Target, a bacterial SCP2 domain-containing protein: MVTYYGKSWLEACRKNLNESAEHLKKAAKLNGKFMFRVWDGPDGKDRVAVWDFASGKCTSVTFEAKPAPWKELRESPYDDSFVTRFSCPFNMMARLNRGEMSPLKALASPEYKVEGKKTQLFKMMPGLNSWNEHNAKVACDYAFSKTDDDGTAV

Starting design, a 63-residue minibinder: MSEAEKEASRKLISHFKAGKDAGMSLSELIEKLRNSPDFKSMSEDTFKALILLNIDEAIRIFQ

Predicted structure:
Amino acid sequence: MVTYYGKSWLEACRKNLNESAEHLKKAAKLNGKFMFRVWDGPDGKDRVAVWDFASGKCTSVTFEAKPAPWKELRESPYDDSFVTRFSCPFNMMARLNRGEMSPLKALASPEYKVEGKKTQLFKMMPGLNSWNEHNAKVACDYAFSKTDDDGTAV
Amino acid sequence: MSEAEKEASRKLISHFKAGKDAGMSLSELIEKLRNSPDFKSMSEDTFKALILLNIDEAIRIFQ
Repeated sequence: MVTYYGKSWLEACRKNLNESAEHLKKAAKLNGKFMFRVWDGPDGKDRVAVWDFASGKCTSVTFEAKPAPWKELRESPYDDSFVTRFSCPFNMMARLNRGEMSPLKALASPEYKVEGKKTQLFKMMPGLNSWNEHNAKVACDYAFSKTDDDGTAV
Repeated sequence: MSEAEKEASRKLISHFKAGKDAGMSLSELIEKLRNSPDFKSMSEDTFKALILLNIDEAIRIFQ
């Protein structure tokens, strides 16, 4: 079973989105690059992923993990080449993905940060919701029961 | 943005200020506002988008 917000899970999500006619229809206005910074994973690492969309199709997703706290990533300024940058502790991201926490409650939390072009996000909301719903259907291990040889859950 | 979306944002910001003055947390206020007369007819997607659009100002008010 792949690890939540690990490399294999990210690629499985990308495939699932791109194979879904329902998603591609709902997400026709979903375009651009989105960065997620995910803090304090159960393996002691911070994660970053960049999702790139063209009319709802995820054209690439990248992954990198480094020991927490990954200072350079945590202190990096928002880069406006991204539509949005989201930043969140791993445990909160996992609760959101399991449906155990409301997105509205997360938005009100000081630990959940949304930076970028929020007017564009307003127009993309059906695509963002479809993206989240499809990701939530991809089976994954939240407890990091398995790691690779270097101790990184992927 | 439409004029209706701008007016909804102004109304939302007014509620944030009043809720802060009444000692409510931002999370409690957002949950209460969802079903309030000003917003209950709004779809979930539209309400989420309205909150997202105004979240930076909400955080400033509640600091």

The site is largely helical and hydrophobic. Target L104, L107 and A108 form one side, target K118, T119, L121, F122, M125 and N129 form the other, and a strand contributes V114. Binder helix 3 makes most of the contacts, while helix 2 meets target L104 and A108 and helix 1 reaches F122. All structures and binding effects here are computed estimates that experiments would have to confirm.

## Trial 1: L50I/L52K/D56R

In the starting design, the first parent, binder L50 grazes target F122, L52 rests on V114 and L121, and D56 forms a salt bridge with K118. Here L50I/L52K/D56R sharply lowers predicted binding. No reliable bound arrangement emerges. Plausibly, lysine buries a charge among hydrophobic side chains and arginine repels target K118, though the replacements are not tested separately.

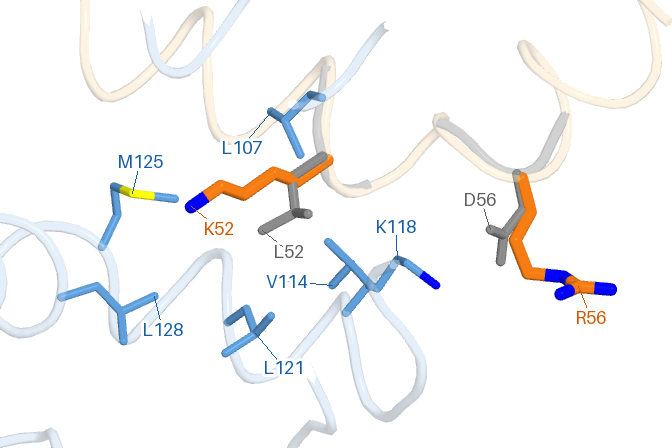
L52K and D56R laid onto the parent's pose near target V114, K118 and L121, with old side chains gray, new ones orange and target residues blue. Dashes in these pictures mark polar contacts in a single prediction; the text goes by what most predictions agree on, which may be fewer bonds.

## Trial 2: L53V

Binder L53, on helix 3, lies against target K118, T119 and F122. With L53V, the modelled complex stays about as strong as before. Valine keeps the same partners, and binder M1 now meets F122, so leucine's extra length seems unnecessary. The parent is kept.

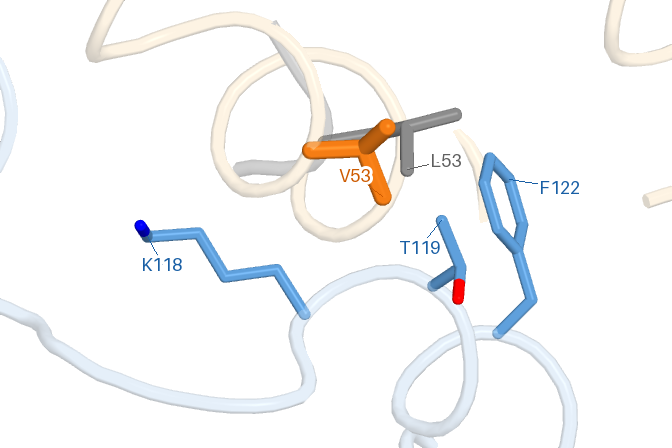
L53V beside target K118, T119 and F122.

## Trial 3: I30G

Binder I30, on helix 2, contacts target L104. Note: I30G is expected to weaken the complex greatly. The binder can no longer be placed with confidence. Glycine removes the side chain that covers L104 and may also loosen the helix.

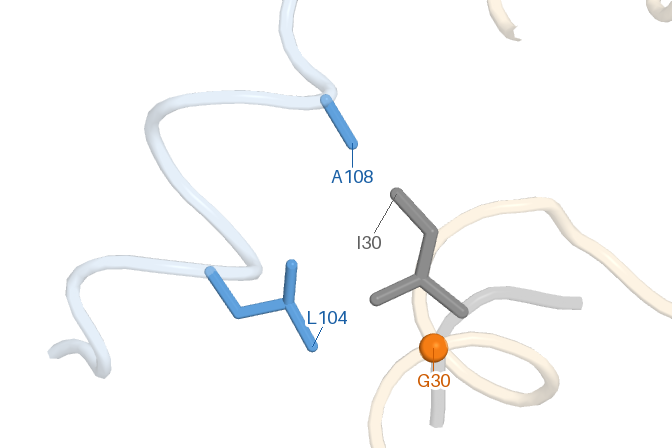
I30G beside target L104 and A108.

## Trial 4: E5F/S27L/L52W

Binder E5 touches target F122, S27 skims K105 and A108, and L52 sits on V114 and L121. The E5F/S27L/L52W variant is built from the parent and is predicted to be much the weaker binder. It has no dependable docked structure. All the replacements add bulk, so crowding is plausible, but none can be singled out.

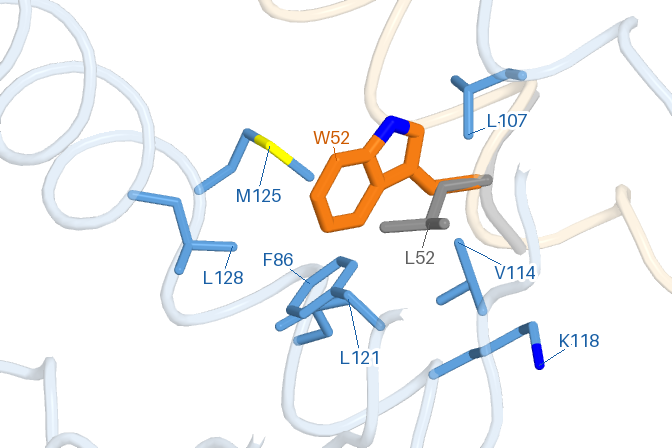
L52W among target F86, V114, L121, M125 and L128.

## Trial 5: L53Y

Binder L53, against target K118, T119 and F122, now becomes aromatic. Here L53Y keeps predicted binding steady. Tyrosine holds the same contacts, and binder M1 again reaches F122. With both valine and tyrosine accepted, the position appears undemanding about size. The parent keeps leucine.

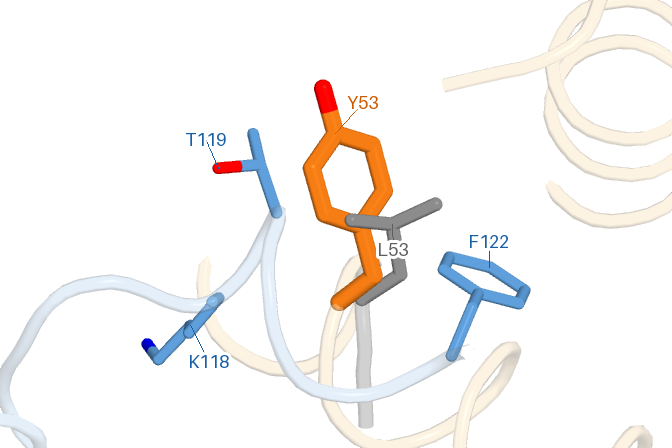
L53Y beside target K118, T119 and F122.

## Trial 6: I30V

Binder I30, resting on target L104, is shortened by a methyl group. With I30V, the computed complex holds about as before. Valine still meets L104, as binder R34 now does, while binder I55 loses target L107. A small branched side chain apparently preserves what glycine cannot. The parent is unchanged.

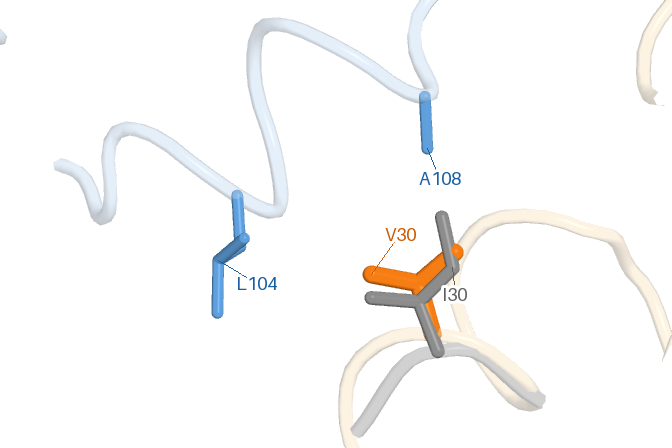
I30V beside target L104 and A108.

## Trial 7: K48Q

Binder K48, on helix 3, leans on target L104. Note: K48Q is expected to strengthen the complex greatly. Glutamine keeps L104, adds target M125 and hydrogen-bonds to N129, while binder D45 gains target P126. A neutral amide probably suits this hydrophobic border better than a charge, while still offering N129 a polar partner. This variant becomes the parent.

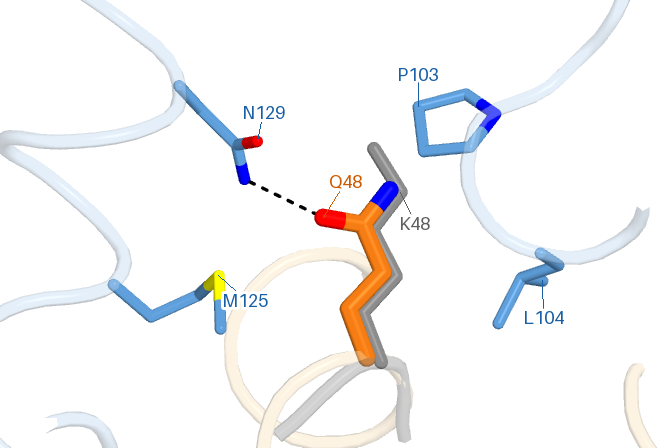
K48Q among target P103, L104, M125 and N129.

## Trial 8: I30L

Binder I30, on target L104, is exchanged for its isomer. Built from the new parent, the I30L variant is predicted to be the weaker binder. Leucine only brushes target L104 and A108, and binder Q48 loses L104 too. Isoleucine and valine both branch next to the backbone, which may be the shape this contact needs. I30 stays.

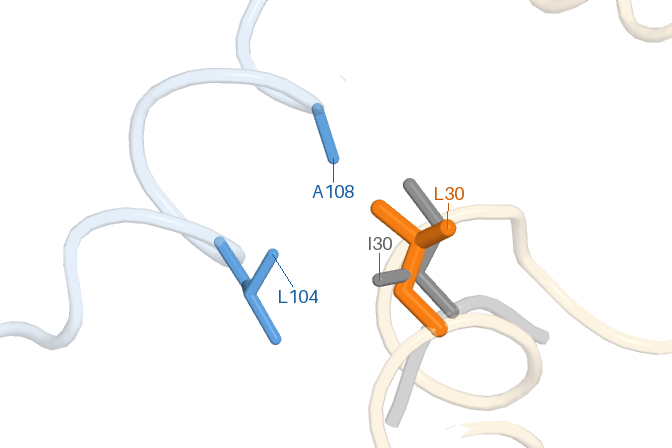
I30L beside target L104 and A108.

## Trial 9: I59K

Binder I59, late in helix 3, has no lasting contact with the target. Here I59K raises predicted binding. Lysine lies against target A108 and hydrogen-bonds to the backbone of L107, S109 and Y112. A target helix gives way to a loop there, likely leaving carbonyl oxygens free to receive the ammonium group. I59K joins K48Q in the parent.

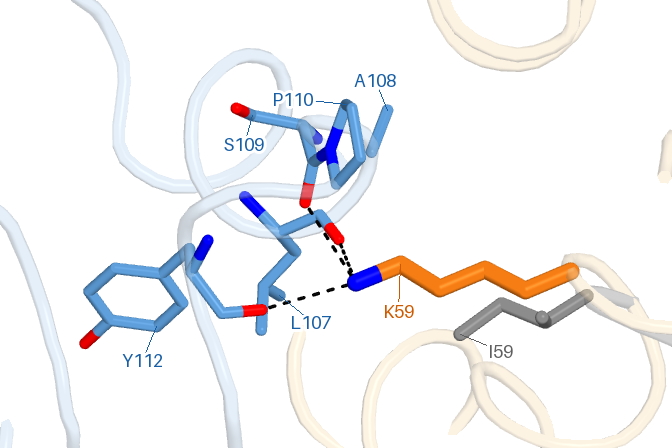
I59K beside target L107, A108, S109, P110 and Y112.

## Trial 10: I55W

Binder I55, a helical turn from K59, contacts target L107. Owing to I55W, the modelled complex weakens greatly. Tryptophan touches target L107 and A108, but K59 loses its A108 contact and its bonds to the L107 and S109 backbone. The large ring seems to displace the lysine. I55 stays.

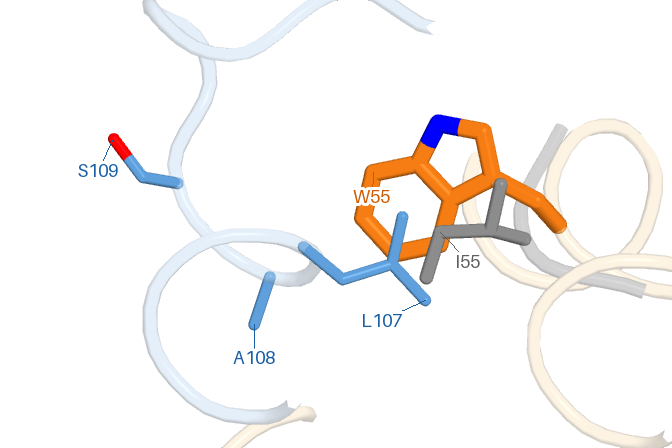
I55W beside target L107, A108 and S109.

## Trial 11: I30W/D45Q/Q48V

Binder I30 touches target L104, D45 touches M125 and P126, and Q48 touches L104 and M125. Both D45 and Q48 hydrogen-bond to target N129. Note: I30W/D45Q/Q48V is expected to weaken the complex.

W30 spreads over target L104, L107 and A108, V48 meets P103 and L104, and Q45 rests against N129 without a hydrogen bond. Binder L52 gains target M125, but L50 loses F122 and K59 loses A108. Losing the bonds to N129 may outweigh the added packing, although no replacement is isolated. The parent is kept.

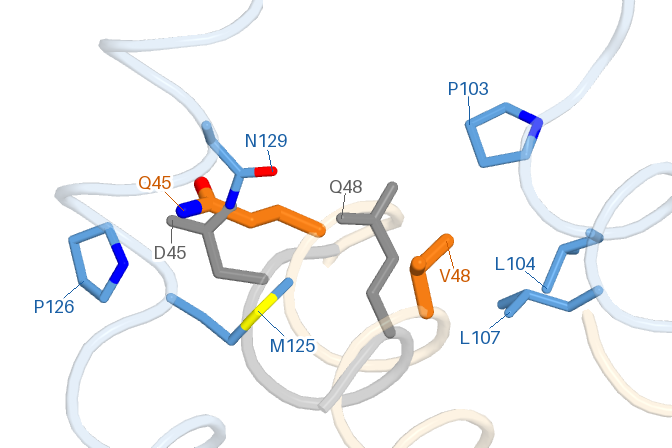
Q48V and D45Q near target L104, M125, P126 and N129.

## Trial 12: D45E

Binder D45 sits on target M125 and P126 and hydrogen-bonds to N129. The D45E variant is predicted to bind neither more nor less strongly than its parent. Glutamate retains all of these interactions. Elsewhere, binder L52 gains target M125 and I55 gains K118, while Q48 loses M125, L50 loses F122 and L53 loses T119. Either acid seems able to serve N129, and the parent keeps aspartate.

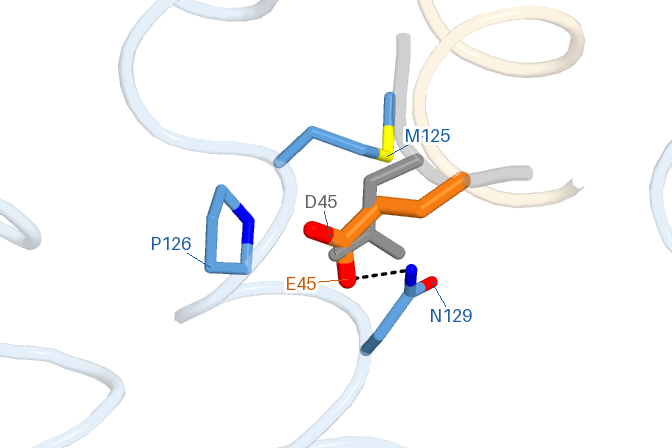
D45E beside target M125, P126 and N129.

## Trial 13: E5T/F47M/I55F

Binder E5, F47 and I55 contact target F122, L104 and L107, respectively. Here E5T/F47M/I55F lowers predicted binding steeply. T5 and F55 keep their partners, but M47 lets go of the target, and binder K59 loses its bonds to the L107 and Y112 backbone. The resemblance to I55W suggests that a ring at 55 disturbs K59, though the other replacements may contribute. None is carried forward.

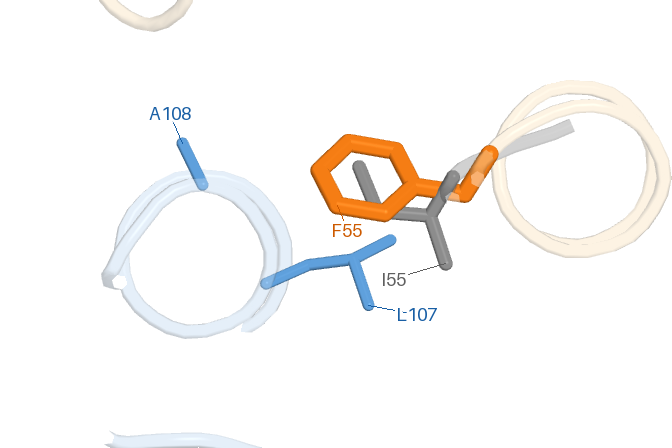
I55F beside target L107 and A108.

## Trial 14: S27A/F47Y/L52I

Binder S27 grazes target K105 and A108, F47 rests on L104, and L52 contacts L107, V114 and L121. Owing to S27A/F47Y/L52I, the computed complex strengthens. A27 and Y47 touch the target much as their predecessors do. I52 keeps leucine's partners and adds K118 and M125, and binder T46 gains target F122. A snugger fit at 52 is a reasonable guess, but the gain belongs to the set, which enters the parent whole.

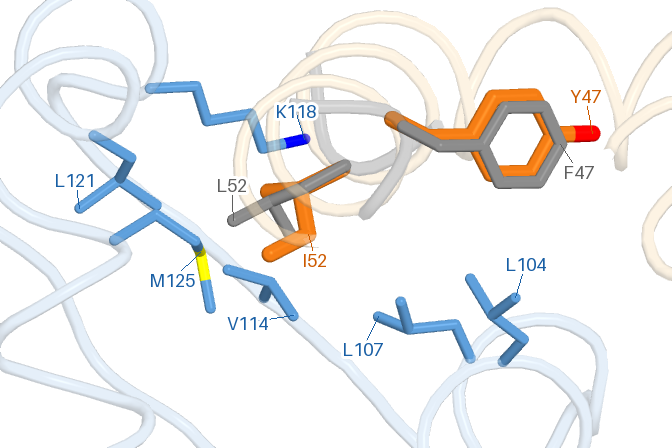
L52I and F47Y among target L104, L107, V114, K118, L121 and M125.

## Trial 15: E31L

Binder E31, on helix 2, makes no persistent target contact. Note: E31L is expected to leave the strength of the complex essentially unchanged. Leucine does reach target L104, but perhaps adds little because several binder side chains already surround that residue. E31 stays.

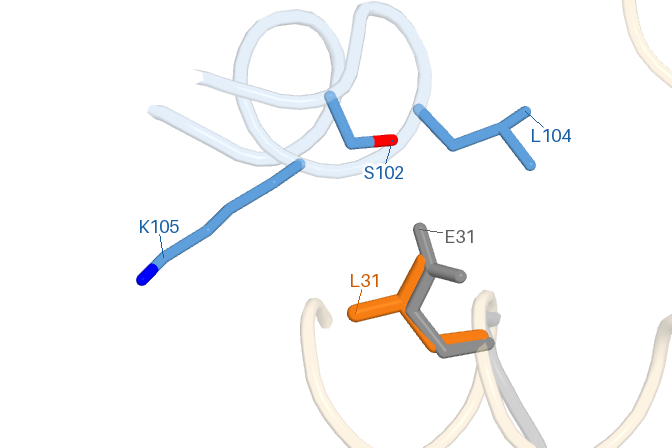
E31L beside target S102, L104 and K105.

## Trial 16: D45F

Binder D45 still contacts target M125 and P126 and hydrogen-bonds to N129. The D45F variant, built from the parent, is the weaker binder in the prediction. Phenylalanine lies against P126 and N129 but gives up M125 and the hydrogen bond, and binder I52 loses target V114. Since glutamate is tolerated, the lost polar interaction is a likely cause. D45 stays.

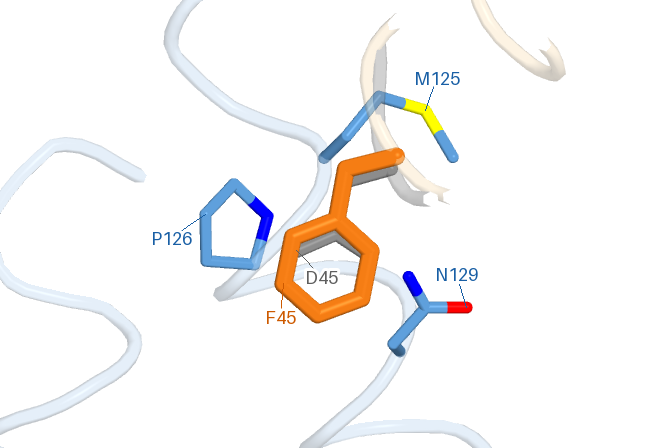
D45F beside target M125, P126 and N129.

## Trial 17: L53K/I55A/D56G

Binder L53 touches target K118 and F122, I55 touches L107, and D56 pairs with the charge of K118. Here L53K/I55A/D56G greatly lowers predicted binding. K53 keeps its neighbors, A55 scarcely reaches L107, and G56 loses the salt bridge. New contacts from binder I30 to target A108 and from K59 to P110 do not compensate. Target K118 now faces a positive charge instead of an acid, which probably hurts, as may thinner packing and a glycine within the helix. The parent is kept.

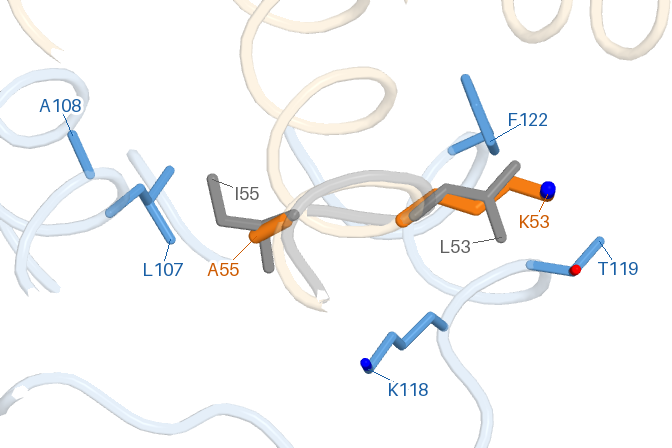
L53K and I55A near target L107, K118 and F122.

## Trial 18: L26I/L50F/I52W

Binder L26 contacts target A108, L50 contacts F122, and I52 nestles among L107, V114, K118, L121 and M125. Owing to L26I/L50F/I52W, the modelled complex weakens. I26 and F50 keep their partners, while W52 gives up K118 and extends to target T84, F86 and L128. Binder M1 loses target T119, and both E5 and T46 lose F122. Tryptophan can thus be accommodated, but the added bulk at 50 and 52 may lift neighboring residues away. The parent is unchanged.

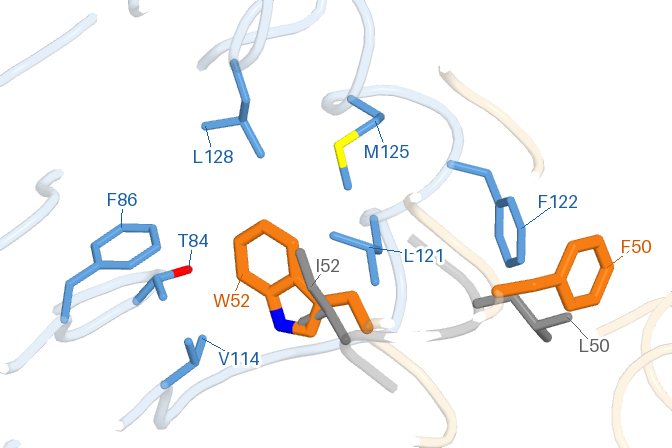
I52W and L50F among target T84, F86, L121, F122 and L128.

## Trial 19: E5L

Binder E5, on helix 1, lies against target F122. Note: E5L is expected to leave the complex about as strong as it is. Leucine keeps F122, while binder M1 loses target T119 and I52 loses V114. This contact apparently does not depend on charge. E5 stays.

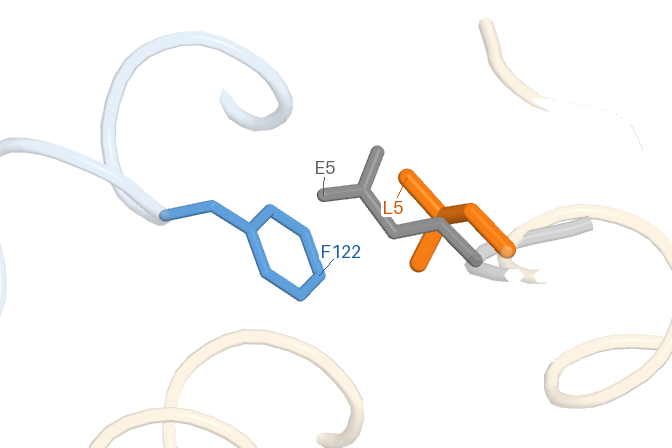
E5L beside target F122.

## Final design

The best design comes from trial 14 and carries S27A/F47Y/K48Q/L52I/I59K. It is predicted to bind far better than the start, and its interface is modelled with confidence.

Final sequence: MSEAEKEASRKLISHFKAGKDAGMSLAELIEKLRNSPDFKSMSEDTYQALIILNIDEAKRIFQ

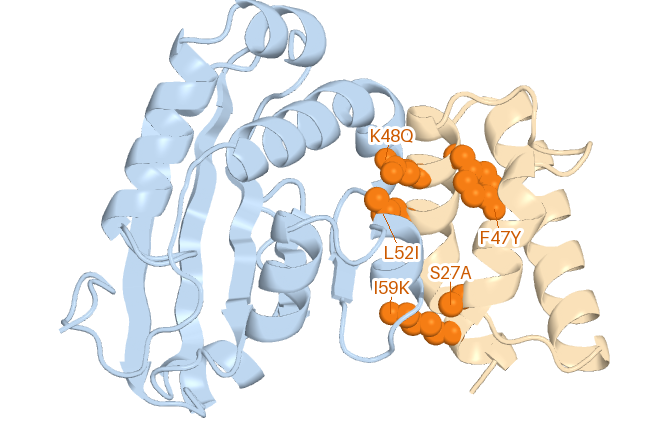
The final complex, with the target pale blue, the binder pale orange and side chains that differ from the start as orange spheres.

## What this target wants

The predictions favor a helix with a hydrophobic middle and polar anchors at both ends. In the middle, an aliphatic residue at binder 52 fits among target L107, V114, L121 and M125. Binder I30, Y47 and I51 cover target L104, while T46, A49, L50 and L53 gather around F122. I52 and Y47 are supported only as a set with A27.

The clearest predicted gains come from the anchors. At one end, glutamine at binder 48 and an acid at 45 hydrogen-bond to target N129. At the other, lysine at binder 59 bonds to the target backbone at L107, S109 and Y112, with a compact isoleucine at binder 55 apparently leaving it room. The salt bridge from binder D56 to target K118 looks worth keeping, though it is only ever removed alongside other changes.

Binder position 30 favors isoleucine or valine over glycine or leucine, whereas 53 accepts valine or tyrosine and 5 and 31 accept leucine without benefit. The predictions argue against aromatic rings at 45 and 55 and, from combined replacements only, against lysine or tryptophan at 52 and added positive charge near target K118. Extra hydrophobic contact is not favored when it costs the anchoring hydrogen bonds.